# Fitting a helical minibinder to EthD

How can a small helical protein grip a surface that mixes greasy and charged groups? This site on EthD, a protein from Paenibacillaceae, offers hydrophobic side chains, charged residues and exposed backbone. Burying nonpolar surface pays, but any polar group that loses its water needs a new partner.

Target: MIVLSFYYKQGIAFNEDYYYKHHIPLVKSEVFKMGVCKYEVKKFVTSADGSVPPYQFSFSLHFHSQKQLDEFFSNPKLKDLQNDVANYYDGNPDVFVEEVTIQEDKPV

Starting binder, 67 residues: GLSEGERRERRRRRREERAEEQLMGLALNIARYFVRRGQVERAIAVLRQMLDDEDFREALRIIRRLQ

This is the structural model for those sequences.
Amino acid sequence: MIVLSFYYKQGIAFNEDYYYKHHIPLVKSEVFKMGVCKYEVKKFVTSADGSVPPYQFSFSLHFHSQKQLDEFFSNPKLKDLQNDVANYYDGNPDVFVEEVTIQEDKPV
Amino acid sequence: GLSEGERRERRRRRREERAEEQLMGLALNIARYFVRRGQVERAIAVLRQMLDDEDFREALRIIRRLQ
Repeated sequence: MIVLSFYYKQGIAFNEDYYYKHHIPLVKSEVFKMGVCKYEVKKFVTSADGSVPPYQFSFSLHFHSQKQLDEFFSNPKLKDLQNDVANYYDGNPDVFVEEVTIQEDKPV
Repeated sequence: GLSEGERRERRRRRREERAEEQLMGLALNIARYFVRRGQVERAIAVLRQMLDDEDFREALRIIRRLQ
């Protein structure tokens, strides 16, 4: 499993209403056609010590293999998804490619 | 100062500039990703697809220096 993760920095203007009402519906309409098998939206609540976290939101796209990630990066619809970021976020998110090396659910 | 119409136009221009910078940043990151994997033709294809002609030529100059 490969994960493409986006982290939106704390302290940069983030339009949460636009994000949930417009950006996420756009993502949902396209990403499952682009090789994504799962997505997650996460809101940072706090740092573990109770301080303000360095990010306010994260967003993850999951791919069964690196081949699907490569095809996602090559998909012409990616430009449309990227062009929408300026409507809700004033910066550049931190972006990472991660490999899930171990994943276990609790036993039945 | 500025009229409401002038303030709206300044906000639109700033948004457009931000979108262009964000798009160039992502396009270069994806291109570098493919170059590091030995897939230079894919890197060029992504740049051509995502960027207008001026930005494509600039991005291509940047990527060629990584060789």

All structures and binding effects here are predicted; none are measured. Each candidate is compared with the reference, the best design so far.

## 1. Y33K

Is Y33K, in the binder's first helix, a predicted improvement or a regression?

Result: A large regression, with no reliable placement on the target. Y33 hydrogen-bonds to target Q66 and D70 and rests against D70 and F73. Lysine could pair with the aspartate, but probably cannot replace the ring's broad surface.

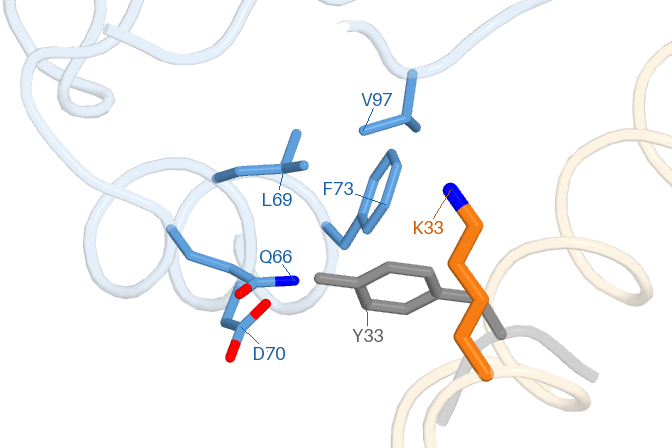
Y33K laid onto the earlier pose near Q66, D70 and F73, with the old side chain gray, the new one orange and target residues blue. Only one of the repeated predictions is pictured each time, with dashes for its possible hydrogen bonds; only those that persist from model to model count as bonds in the text.

## 2. Q22L

Does predicted binding rise after Q22L, in the same helix?

Result: No, it falls sharply, and the docking becomes uncertain. Binder Q22 hydrogen-bonds to the target backbone at A86, Y89 and G91. Leucine's side chain cannot, which likely leaves those groups unpartnered.

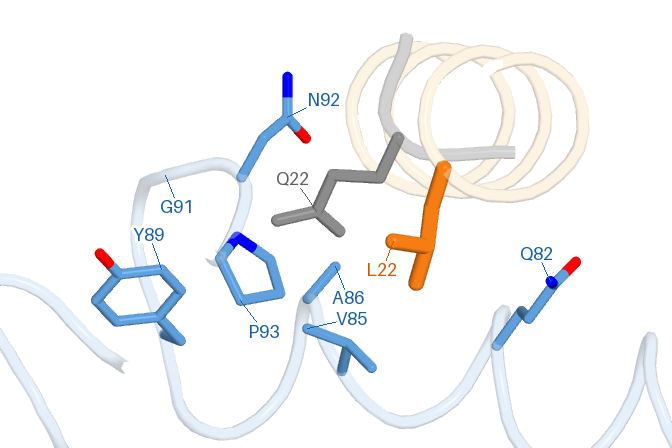
Q22L beside target A86, Y89 and G91.

## 3. I30V

Suppose the first helix takes I30V. What happens to binding?

Result: It is predicted to weaken greatly, with no settled pose. Binder I30 leans on target F73. Valine is only one carbon smaller, suggesting that this contact needs isoleucine's full reach.

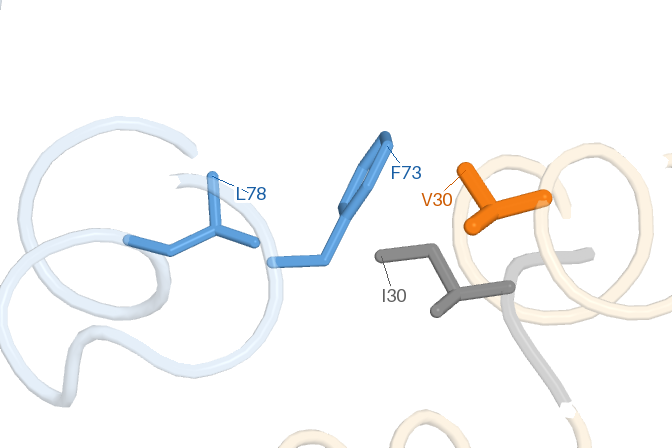
I30V near target F73 and L78.

## 4. R15Q, F34G and M50Q

Do R15Q, F34G and M50Q together improve or worsen predicted binding?

Result: They worsen it greatly, leaving the binder's position unclear. In the reference, R15 touches target A86, F34 covers D70 and F73, and second-helix M50 hydrogen-bonds to K79 through its backbone. Glycine removes a ring and may loosen the helix, but no change can be singled out.

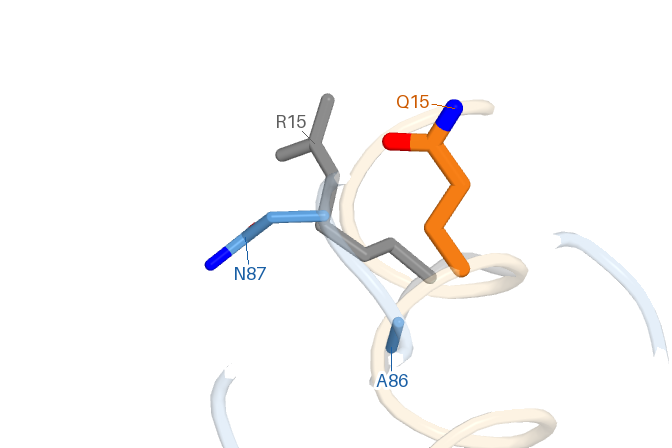
R15Q laid onto the earlier pose near target A86 and N87.

## 5. F34I

Does predicted binding rise after F34I, in the first helix?

Result: Yes, it rises, and this candidate becomes the reference. Where F34 lay against target D70 and F73, isoleucine only grazes F73. Binder Y33 now reaches target V97 and M50 reaches L78, while the Y33–D70 and M50–K79 hydrogen bonds and the L26–L78 contact disappear. The smaller side chain may let the helices settle more favorably.

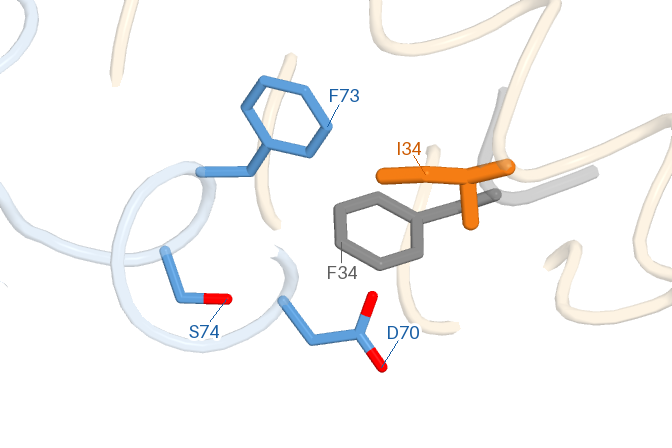
F34I beside target D70, F73 and S74.

## 6. L23M

What would L23M, in the first helix, do to binding?

Result: It would probably weaken greatly, and no trustworthy pose emerges. Binder L23 sits against target K79 and Q82. Methionine is similarly hydrophobic, though more flexible, and the contacts do not explain the drop.

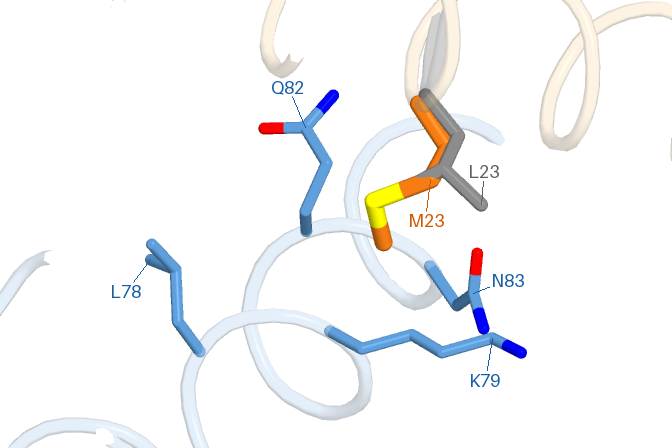
L23M laid onto the earlier pose near target K79, Q82 and N83.

## 7. R37H

Is R37H, late in the first helix, a predicted improvement or a regression?

Result: A large regression, without a dependable binding position. Binder R37 lies along target Q66 and forms a salt bridge with D70. Shorter and mostly neutral, histidine probably supplies neither the reach nor the charge.

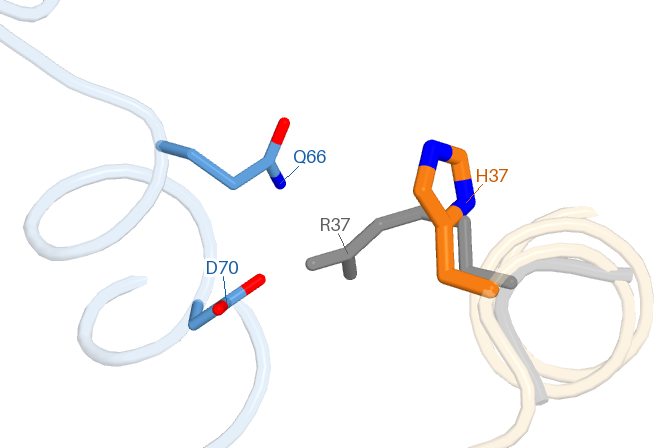
R37H laid onto the earlier pose near target Q66 and D70.

## 8. E21D

Does predicted binding rise when the first helix takes E21D?

Result: No, it stays about flat, so E21 remains. Glutamate brushes target N92, whereas aspartate hydrogen-bonds to it. The new bond may merely replace one with water.

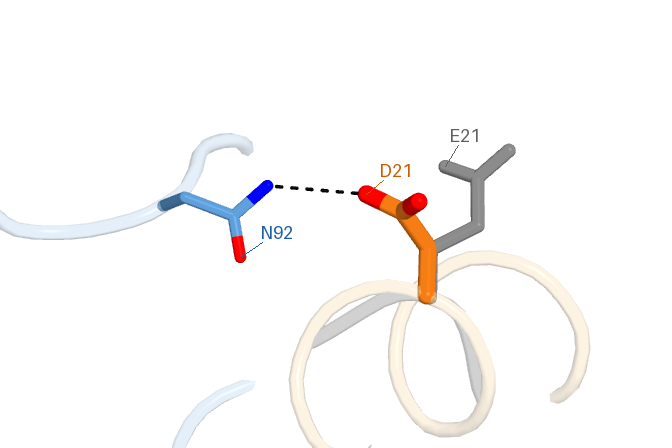
E21D beside target N92.

## 9. E21L, Q22A and Y33M

Suppose E21L, Q22A and Y33M arrive together. How does binding respond?

Result: It likely weakens greatly, and the pose is unresolved. E21 hardly meets the target, but Q22 bonds to its backbone, and Y33 bonds to Q66 while touching L69, F73 and V97. Losing those polar partners is a plausible cause, though the effects are inseparable here.

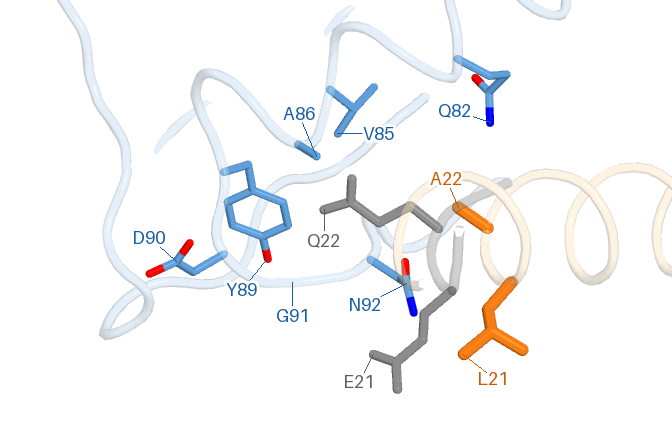
Q22A and E21L near target A86, Y89, G91 and N92.

## 10. R15Q, E21Q and Q39N

Are R15Q, E21Q and Q39N together a predicted improvement or a regression?

Result: A large regression, with no convincing fit. R15 rests on target A86, E21 skims N92, and the binder's loop residue Q39 has no lasting contact. Both candidates containing R15Q fare badly, which casts suspicion on it without isolating it.

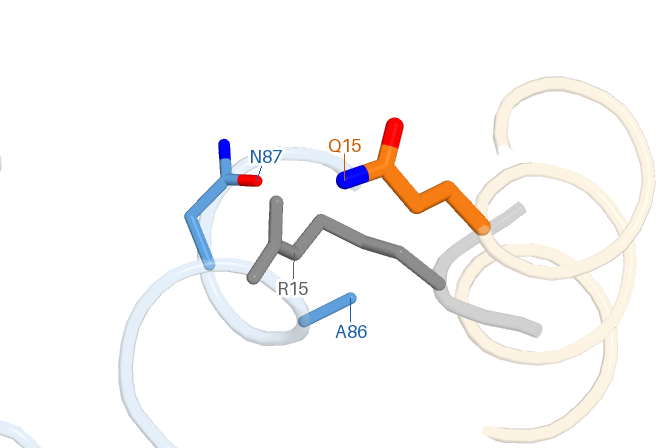
R15Q near target A86 and N87.

## 11. Q22L with I34 in place

Does predicted binding rise after Q22L, now that the reference carries F34I?

Result: No, it falls steeply, again without a secure pose. Binder Q22 touches target V85 and A86, which might seem to suit leucine. Two backgrounds now suggest that its hydrogen bonds matter more than added hydrophobicity.

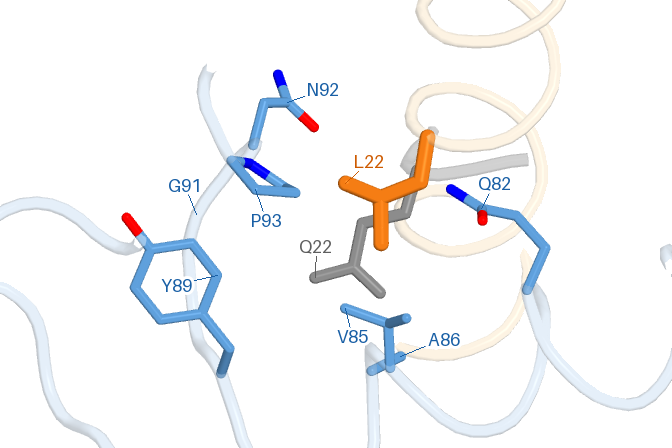
Q22L beside target V85, A86, Y89 and G91.

## 12. L26S

What would L26S, in the first helix, do to binding?

Result: Probably little at all, and the reference keeps L26. Serine retains leucine's contact with target Q82 and adds a hydrogen bond to it. Binder Q22 loses its own backbone bond to Q82, while R42 gains one to the backbone of target D70. These exchanges may roughly cancel.

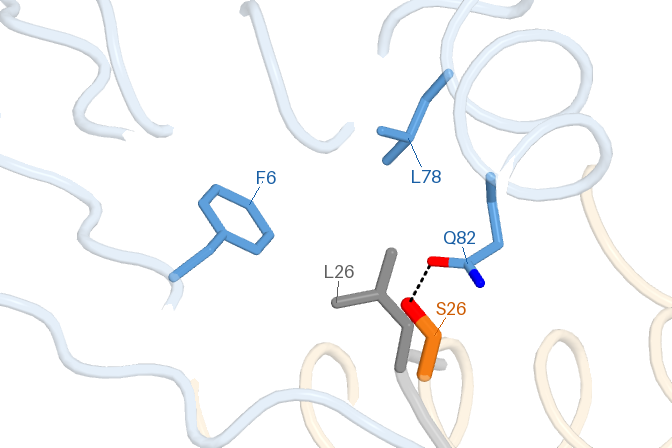
L26S near target F6, L78 and Q82.

## 13. A19L

Is A19L, in the first helix, a predicted improvement or a regression?

Result: A large regression, leaving the docking in doubt. Binder A19 lightly touches target N83 and A86. Light contact need not mean spare room, and leucine may push the surfaces apart.

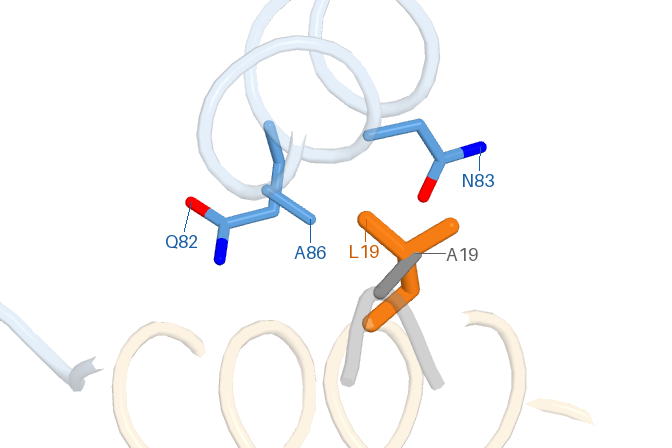
A19L near target Q82, N83 and A86.

## 14. Q22R, I30V and I34M

Does predicted binding rise after Q22R, I30V and I34M together?

Result: No, it falls heavily, with no reliable pose. Arginine can donate hydrogen bonds but may be too long for Q22's niche against the target backbone. The other changes alter both isoleucines facing target F73. I30V was already damaging alone, so neither companion can be judged separately.

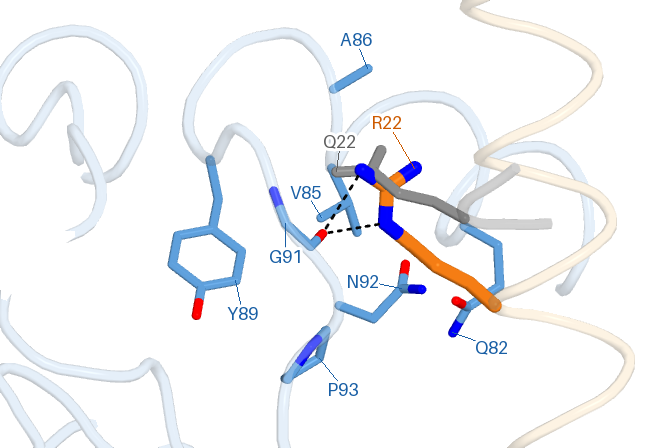
Q22R beside target A86, Y89 and G91.

## 15. R18G, Q22A and L26P

Suppose the first helix takes R18G, Q22A and L26P. What happens to binding?

Result: It probably weakens greatly, and the placement is uncertain. R18 forms a salt bridge with target D90 and bonds to the A86 backbone, Q22 binds backbone nearby, and L26 touches Q82. All three side chains are lost, and glycine and proline both tend to destabilize helices, so several causes are possible.

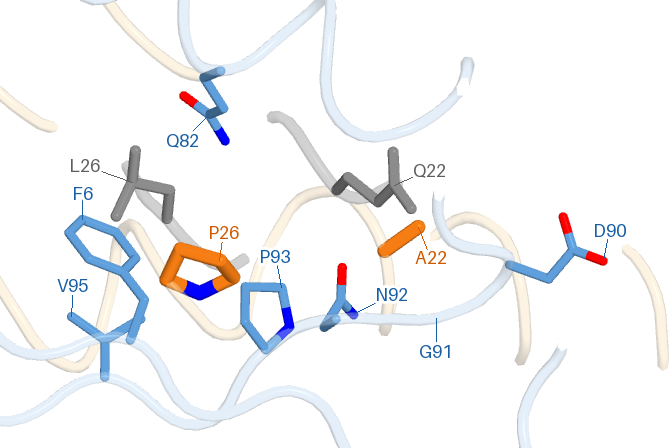
Q22A and L26P near target Q82, G91 and P93.

## 16. L23M, G25F and V35A

Are L23M, G25F and V35A, all in the first helix, a predicted improvement or a regression?

Result: An improvement, and all three enter the reference. M23 keeps leucine's contacts with target K79 and Q82 and adds N83. F25 lies against target N92, where glycine made no steady contact, and position 35 has none before or after. Binder R15 also gains a hydrogen bond to target N87, and I34 sits more firmly on F73.

The new ring is a tempting explanation, but no candidate isolates it. Since L23M alone did badly, its effect evidently depends on its companions.

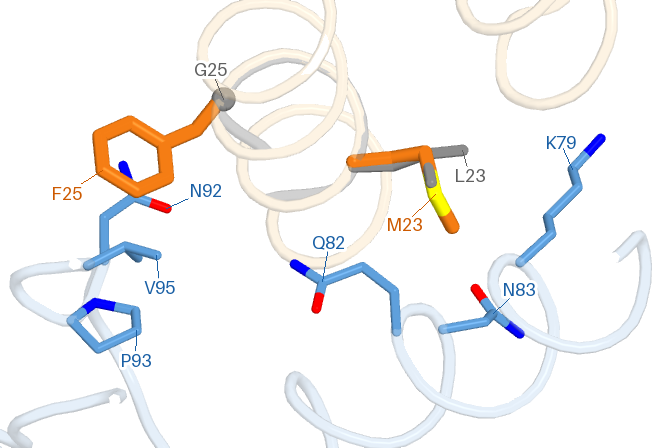
L23M and G25F near target K79, Q82, N83 and N92.

## 17. E21D, I30T and Y33V

Does predicted binding rise after E21D, I30T and Y33V together?

Result: No, it falls sharply, and no clear pose survives. E21D was neutral earlier, so the likelier causes lie near target F73. Threonine makes position 30 smaller and polar, while valine removes Y33's ring and its bond to target Q66.

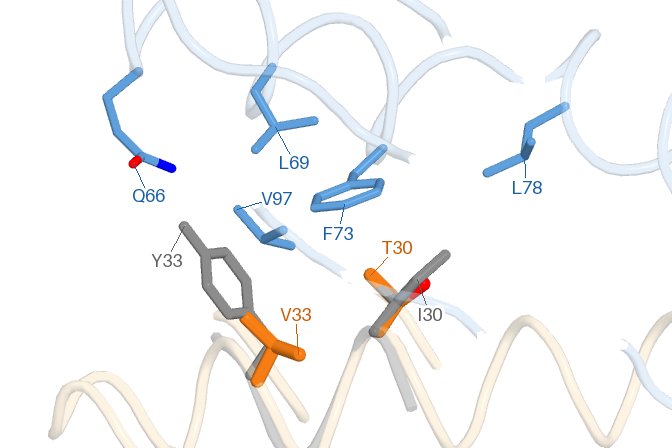
Y33V and I30T laid onto the earlier pose near target Q66, L69, F73 and V97.

## 18. Q49R

What would Q49R, in the second helix, do to binding?

Result: Probably little, so Q49 stays. Glutamine bonds to the target backbone at S74 and N75, whereas arginine bonds at F73 and S74, and both touch P76. Binder R42 loses its packing against target D70. One set of backbone bonds seems about as useful as the other.

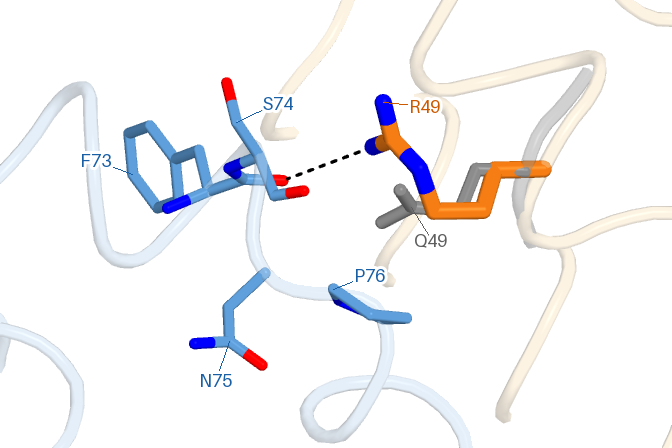
Q49R beside target F73, S74, N75 and P76.

## What this target wants

The best design is candidate 16, carrying F34I, L23M, G25F and V35A. It is predicted to bind far better than the start, with a confidently modelled interface.

Final binder: GLSEGERRERRRRRREERAEEQMMFLALNIARYIARRGQVERAIAVLRQMLDDEDFREALRIIRRLQ

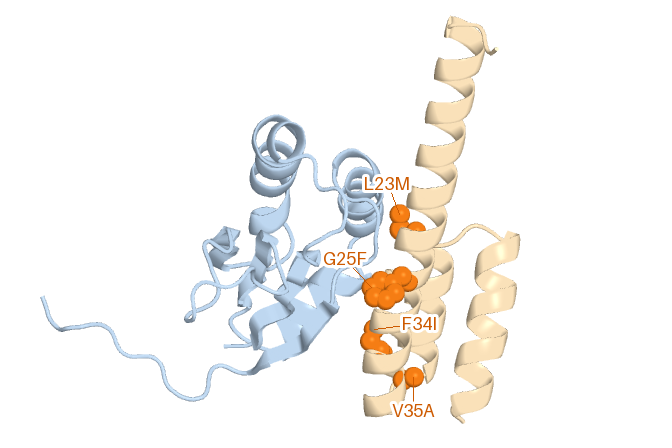
The final complex, with the target pale blue, the binder pale orange and side chains that differ from the start as orange spheres.

The predictions favor a first helix anchored in two places. At one, binder Q22 supplies an amide to the target backbone at A86, Y89 and G91, supported by R18 at D90 and R15 near N87. At the other, binder I30, Y33 and I34 surround target F73, with isoleucine preferred to phenylalanine at 34. Nearby, the long, positive R37 and R42 meet target Q66 and D70, respectively.

Between the anchors, M23 and F25 are favored as a set with A35. Positions 21, 26 and 49 tolerate the polar alternatives D, S and R without predicted gain. The predictions argue against bulk at 19, losing the amide at 22, shrinking 30, removing the ring at 33 and putting histidine at 37.